Fitting a nanobody to the strand and helix of a ubiquitin-like fold

A site where a strand runs beside a helix poses a mixed chemical problem. A binder has to satisfy exposed backbone groups, cover nonpolar side chains and accommodate the charges around them, all from one position. Here the target is an archaeal ubiquitin-like domain-containing protein, possibly just one domain of it, and the binder is a nanobody of 119 residues.

The target sequence is: MPFRVKVRNAESGSTVDMELEQENTVEEIIEGAAGYWEKDAGAYVIRRGKKLLRGQQTVSEAGIQNNDELELIPDPEGGFSGPPY

The starting binder is: QVQLQESGGGLVQPGGSLRLSCAASGFTLNDYYLYWVRQAPEKGLEWVSTIDPEKGIKYYKDSVKGRFTVSRDNAKNTLYLQMNSLKPEDAAQYYCARGLGPFGNFDYRGQGTQVTVSS

Numbering runs sequentially along each chain and follows no antibody scheme. Every structure and change in binding described here is computed rather than measured. Each round modifies the baseline, meaning the best design so far.

In round one, introducing alanine in place of Lys58 and valine in place of Phe103 into the binder sharply lowers its predicted affinity. Lys58, in the binding loop CDR2, has a backbone hydrogen bond and a salt bridge to target Glu19. Phe103, in CDR3, rests against Gly35 and Tyr36 of the target helix. The variant cannot be placed reliably on the target, and either the lost charge or the lost ring could be responsible. The starting design remains the baseline.

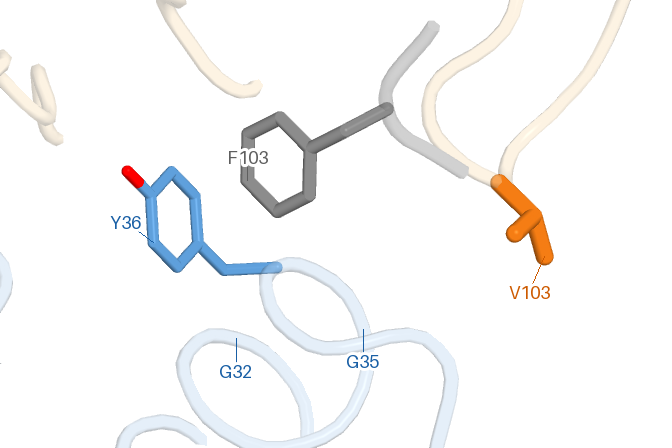
Valine in place of Phe103 is overlaid on the earlier pose near target Gly32, Gly35 and Tyr36, with the old side chain gray, the new one orange and target residues blue. Here and below, any dashes link polar atoms that lie close in one sampled model; the discussion ignores those that don't recur across predictions.

Round two makes one change to the binder: tyrosine in place of Phe103. The predicted outcome is a large decline, so phenylalanine stays. Tyrosine adds only a hydroxyl, yet no dependable binding arrangement emerges. Perhaps a ring lying against target Gly35 and Tyr36 has little room at its tip.

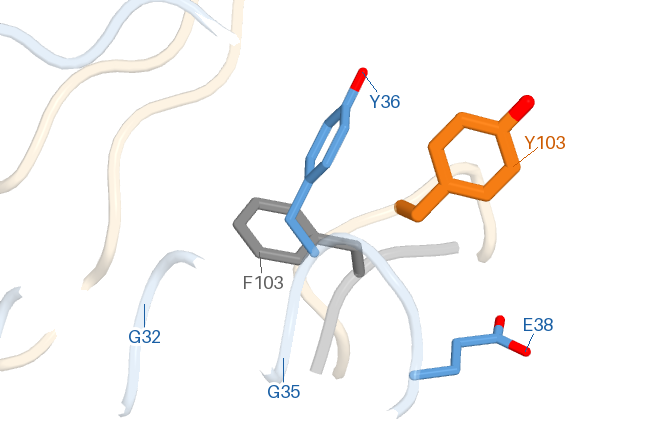
Tyrosine in place of Phe103 is shown with target Gly32, Gly35, Tyr36 and Glu38.

The round three variant has threonine in place of Ile57, arginine in place of Lys58, glutamate in place of Tyr59 and tryptophan in place of Phe103. Its modelled hold is far weaker, and it is set aside. In the baseline, Ile57 touches target Met18, Leu20, Asn24 and Glu28, while Tyr59 covers target Val16, Met18 and Gly32. Polar replacements probably suit this largely nonpolar patch poorly, but the new contacts are uncertain and no single replacement can be blamed.

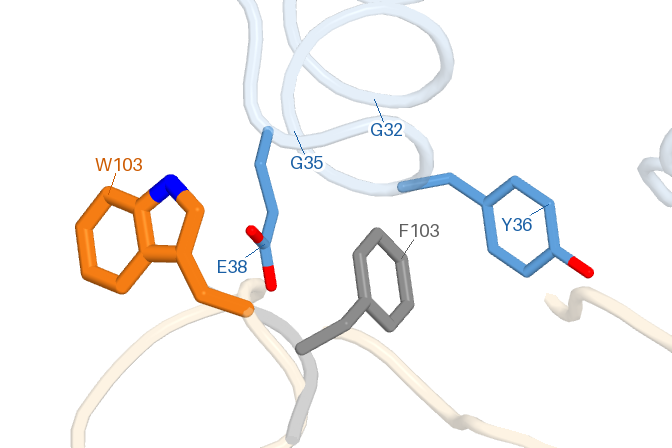
Tryptophan in place of Phe103 is overlaid on the earlier pose near target Gly35, Tyr36 and Glu38.

In round four, introducing glutamate in place of Lys58 and isoleucine in place of Phe103 greatly lowers predicted affinity. The complex is poorly defined, and the baseline stands. Glutamate would turn an attraction to target Glu19 into a repulsion, although losing the ring against the helix may also matter.

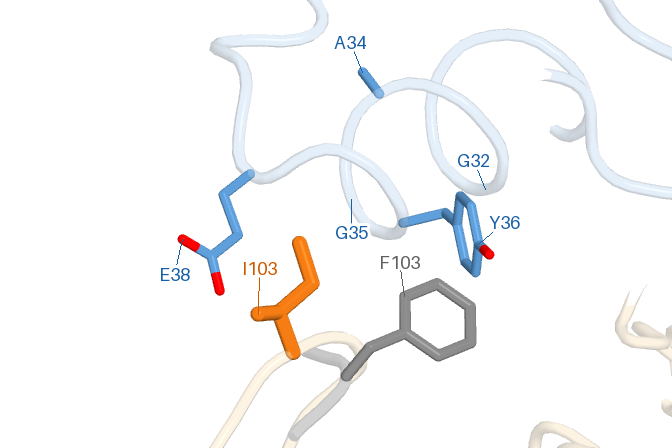
Isoleucine in place of Phe103 is overlaid on the earlier pose near target Ala34, Gly35 and Tyr36.

Round five puts histidine in place of Tyr59 and isoleucine in place of Phe103. The computed outcome is a steep decline, and neither is kept. Both replacements shrink an aromatic side chain that lies against the target. Poorer coverage is a plausible cause, but there is no trustworthy structure to confirm it.

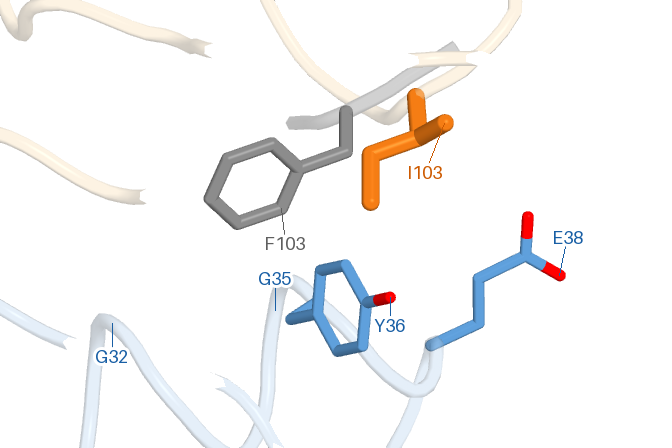
Isoleucine in place of Phe103 is overlaid on the earlier pose near target Gly32, Gly35 and Tyr36.

In round six, with asparagine in place of Ile57 and histidine in place of Lys58, the binder's predicted hold is much weaker. Its position becomes uncertain, and the baseline is retained. Asparagine would bring an amide against target Met18 and Leu20, while histidine, mostly neutral, would be a poor salt bridge partner for target Glu19.

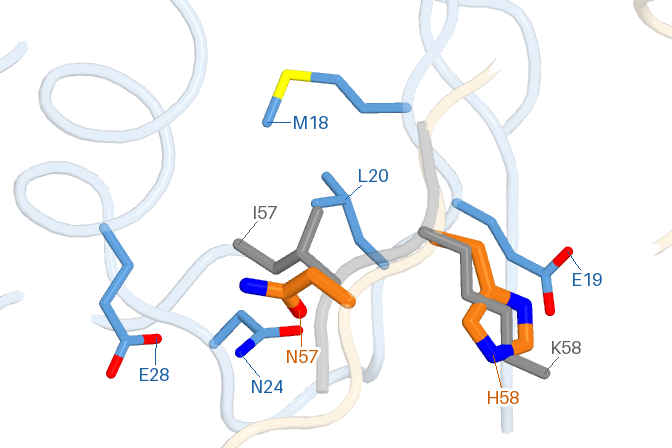
Asparagine in place of Ile57 and histidine in place of Lys58 are overlaid on the earlier pose near target Met18, Glu19 and Leu20.

In round seven, introducing arginine in place of Lys58 keeps predicted affinity about the same. Arginine preserves the backbone hydrogen bond and salt bridge to target Glu19 and also pairs with target Glu21, while binder Tyr60 settles against Glu19. Either positive side chain seems to serve, and the extra contacts bring no clear gain. Lysine stays.

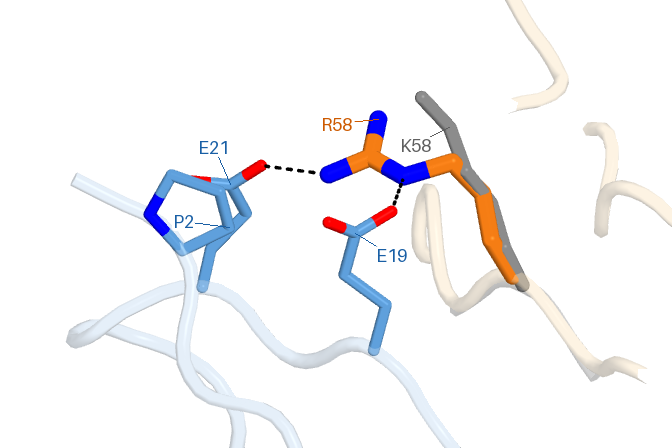
Arginine in place of Lys58 is shown with target Pro2, Glu19 and Glu21.

Round eight brings valine in place of Leu29, lysine in place of Glu54, and glycine in place of both Lys55 and Phe103. The predicted outcome is a large decline, and all are dropped. Binder Leu29 and Glu54 have no lasting target contact, but Lys55 leans on target Glu28 and forms a salt bridge with target Glu31. The glycines remove contacting side chains and may loosen both loops, which could explain why no settled complex is found.

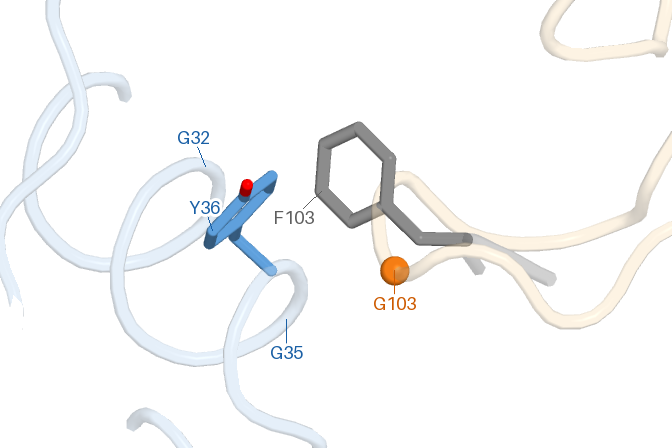
Glycine in place of Phe103 is shown with target Gly32, Gly35 and Tyr36.

In round nine, with isoleucine in place of Gly101, the binder's modelled hold is stronger. Neither residue touches the target consistently. Elsewhere, binder Asp62 gains a hydrogen bond to target Thr15, while binder Lys55 and Tyr59 lose close contact with target Glu31 and Val16, respectively. These shifts do not explain the gain, though replacing a flexible glycine may steady CDR3. This variant becomes the baseline.

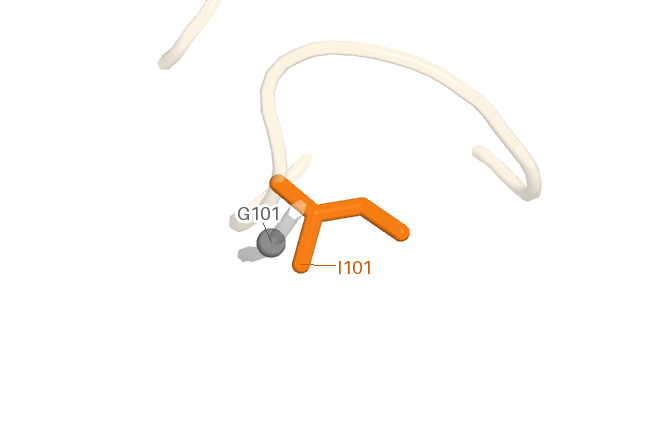
Isoleucine in place of Gly101 is shown, with no target residue near enough to draw.

In round ten, introducing alanine in place of Lys55, lysine in place of Gly56, tyrosine in place of Leu100 and asparagine in place of Phe103 raises predicted affinity. Asn103 gives up the ring's contact with target Gly35 but stays against Tyr36, and forms hydrogen bonds to that residue's backbone and to target Glu38. Ala55 loses the old contacts with target Asn24 and Glu28. Position 56, which only grazed target Glu19, now forms a salt bridge with Glu28. Tyr100, like the leucine before it, has no regular partner on the target.

The rest of the interface adjusts. Binder Tyr59 regains target Val16, binder Lys65 pairs with target Asp17, and binder Ile101 meets target Glu38. Meanwhile, binder Ile57 parts from target Asn24, and binder Tyr60 from target Arg4 and Glu19. The new hydrogen bonds may contribute, but the credit belongs to the whole set, which enters the baseline.

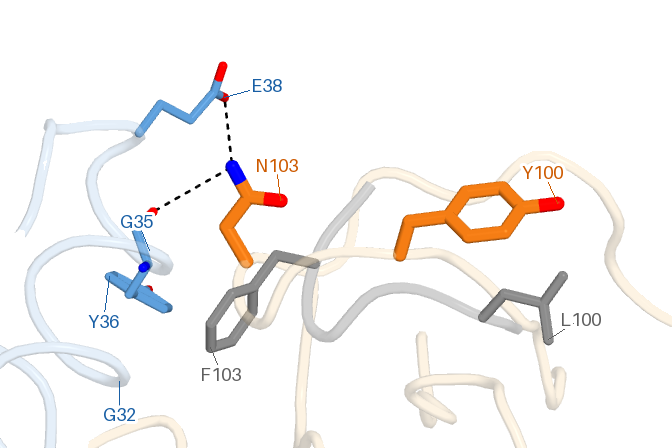
Asparagine in place of Phe103 and tyrosine in place of Leu100 are shown with target Gly35, Tyr36 and Glu38.

Round eleven makes one change: leucine in place of Tyr59. The computed outcome is a large decline, with no reliable placement of the binder, so tyrosine stays. Since leucine is nonpolar, greasiness alone seems insufficient over target Val16, Met18 and Gly32. Tyrosine's broad ring, reach or hydroxyl may matter, consistent with the earlier histidine and glutamate variants.

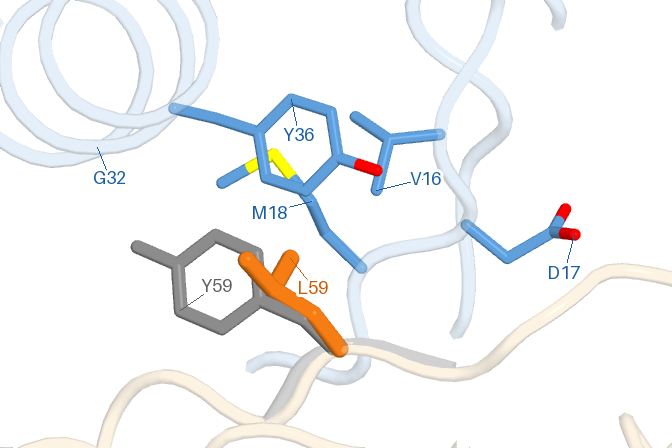
Leucine in place of Tyr59 is overlaid on the earlier pose near target Val16, Met18 and Gly32.

In round twelve, with valine in place of Lys58, the predicted hold is far weaker. The complex is ill defined, and lysine is retained. Valine could in principle make the same backbone hydrogen bond to target Glu19, but not the salt bridge. Together with the tolerance of arginine, this suggests a need for a long, positive side chain.

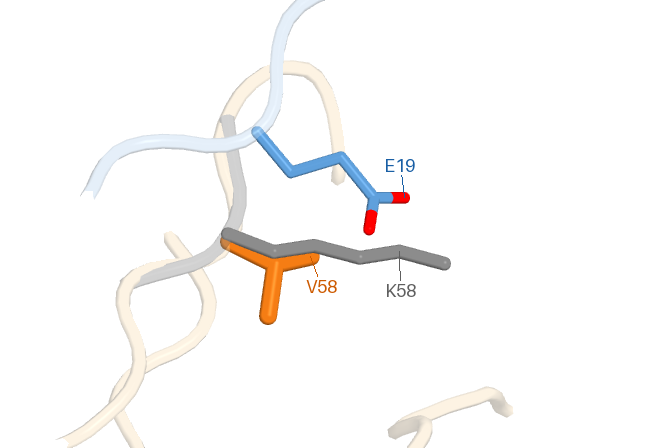
Valine in place of Lys58 is overlaid on the earlier pose beside target Glu19.

In round thirteen, introducing alanine in place of Lys58 and serine in place of Asn103 sharply lowers computed affinity, and the baseline stands. The new contacts cannot be established. Losing the charge beside target Glu19 might be enough, though serine may also be too short to link target Tyr36 and Glu38.

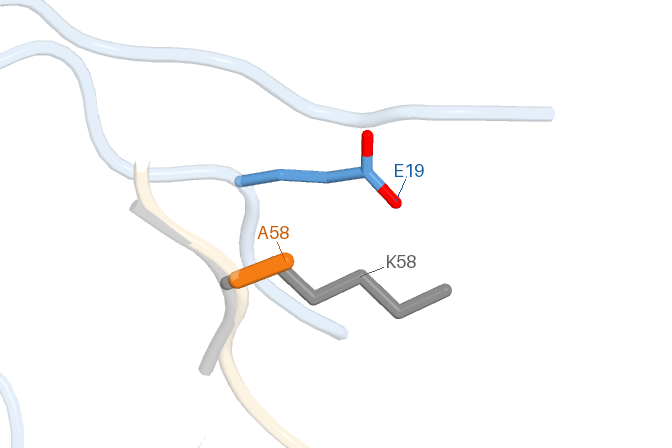
Alanine in place of Lys58 is overlaid on the earlier pose beside target Glu19.

Round fourteen puts isoleucine in place of Leu29, lysine in place of Glu54, aspartate in place of Asn103 and tyrosine in place of Asn105. The predicted outcome is a steep decline, and none is carried forward. In the baseline, both asparagines form hydrogen bonds to target Glu38. Aspartate could repel that carboxylate and tyrosine could crowd it, but without a credible complex these remain inferences.

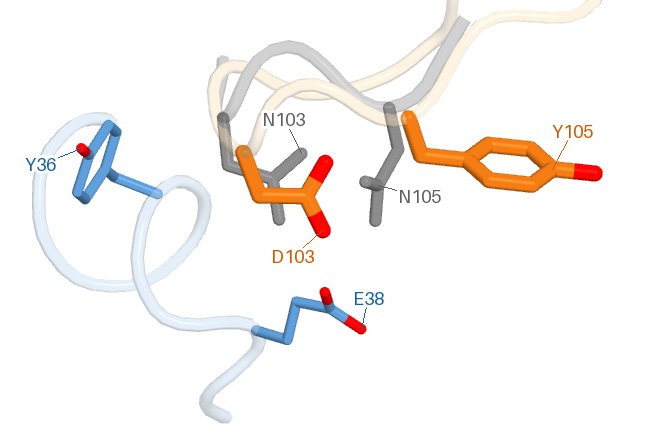
Aspartate in place of Asn103 and tyrosine in place of Asn105 are overlaid on the earlier pose near target Tyr36 and Glu38.

In round fifteen, with methionine in place of Leu34 and lysine in place of Glu54, the binder's modelled hold is stronger. Neither position, in CDR1 and CDR2 respectively, has a steady target contact before or after. Binder Ala55 gains a backbone hydrogen bond to target Asn24 and nestles against target Glu28, which loses its salt bridge with binder Lys56. The charge reversal may suit this acidic target, but the contacts do not settle the cause. Both replacements join the baseline.

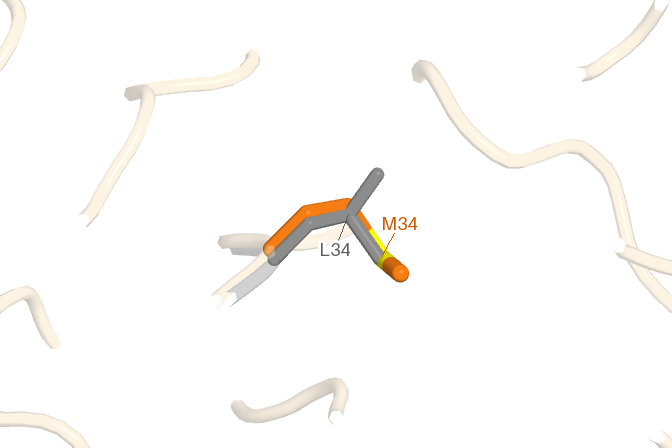
Methionine in place of Leu34 is shown, with no target residue near enough to draw.

In round sixteen, introducing isoleucine in place of Leu29 leaves predicted affinity about the same. Neither side chain engages the target consistently. Binder Ala55 slips away from target Glu28, and binder Asn103 loses its hydrogen bond to the backbone of target Tyr36, at no evident cost. Leucine stays.

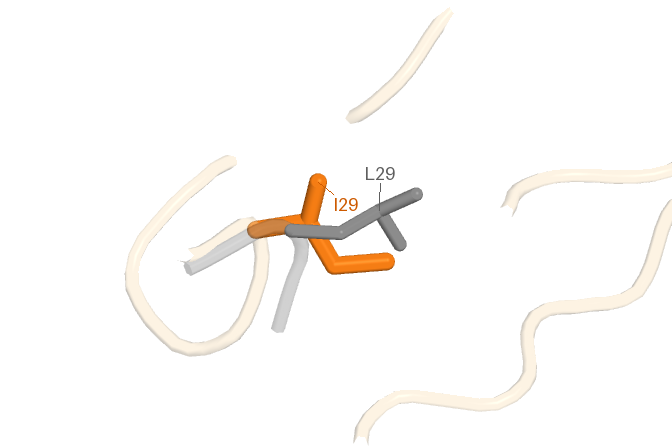
Isoleucine in place of Leu29 is shown, with no target residue near enough to draw.

The best design comes from round fifteen and carries Met34, Lys54, Ala55, Lys56, Tyr100, Ile101 and Asn103. It is predicted to bind far better than the start, with moderate confidence in its modelled interface.

Its sequence is: QVQLQESGGGLVQPGGSLRLSCAASGFTLNDYYMYWVRQAPEKGLEWVSTIDPKAKIKYYKDSVKGRFTVSRDNAKNTLYLQMNSLKPEDAAQYYCARGYIPNGNFDYRGQGTQVTVSS

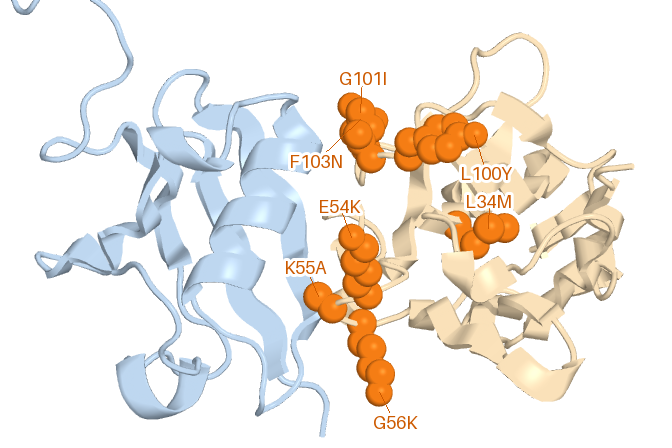
The whole final complex shows the target in pale blue and the binder in pale orange, with side chains that differ from the start as orange spheres.

For this target, the predictions favor a binder whose backbone, at Lys58 and Tyr60, pairs with the target strand at Glu19 and Asp17. The firmest side chain preferences are lysine or arginine at binder position 58, facing target Glu19, and tyrosine at 59, over target Val16, Met18 and Gly32. Nonpolar Ile57 appears to suit target Met18 and Leu20, although it is never varied alone. Binder Asp62 and Lys65 add salt bridges to target Lys6 and Asp17.

At the end of the helix, the predictions favor isoleucine over glycine at binder position 101 and, less certainly, neutral amides at 103 and 105 that can donate hydrogen bonds around target Tyr36 and Glu38. They argue against removing the positive charge at binder position 58, shrinking Tyr59, or exchanging Phe103 for tyrosine, and more tentatively against bringing an acidic side chain up to target Glu19 or Glu38.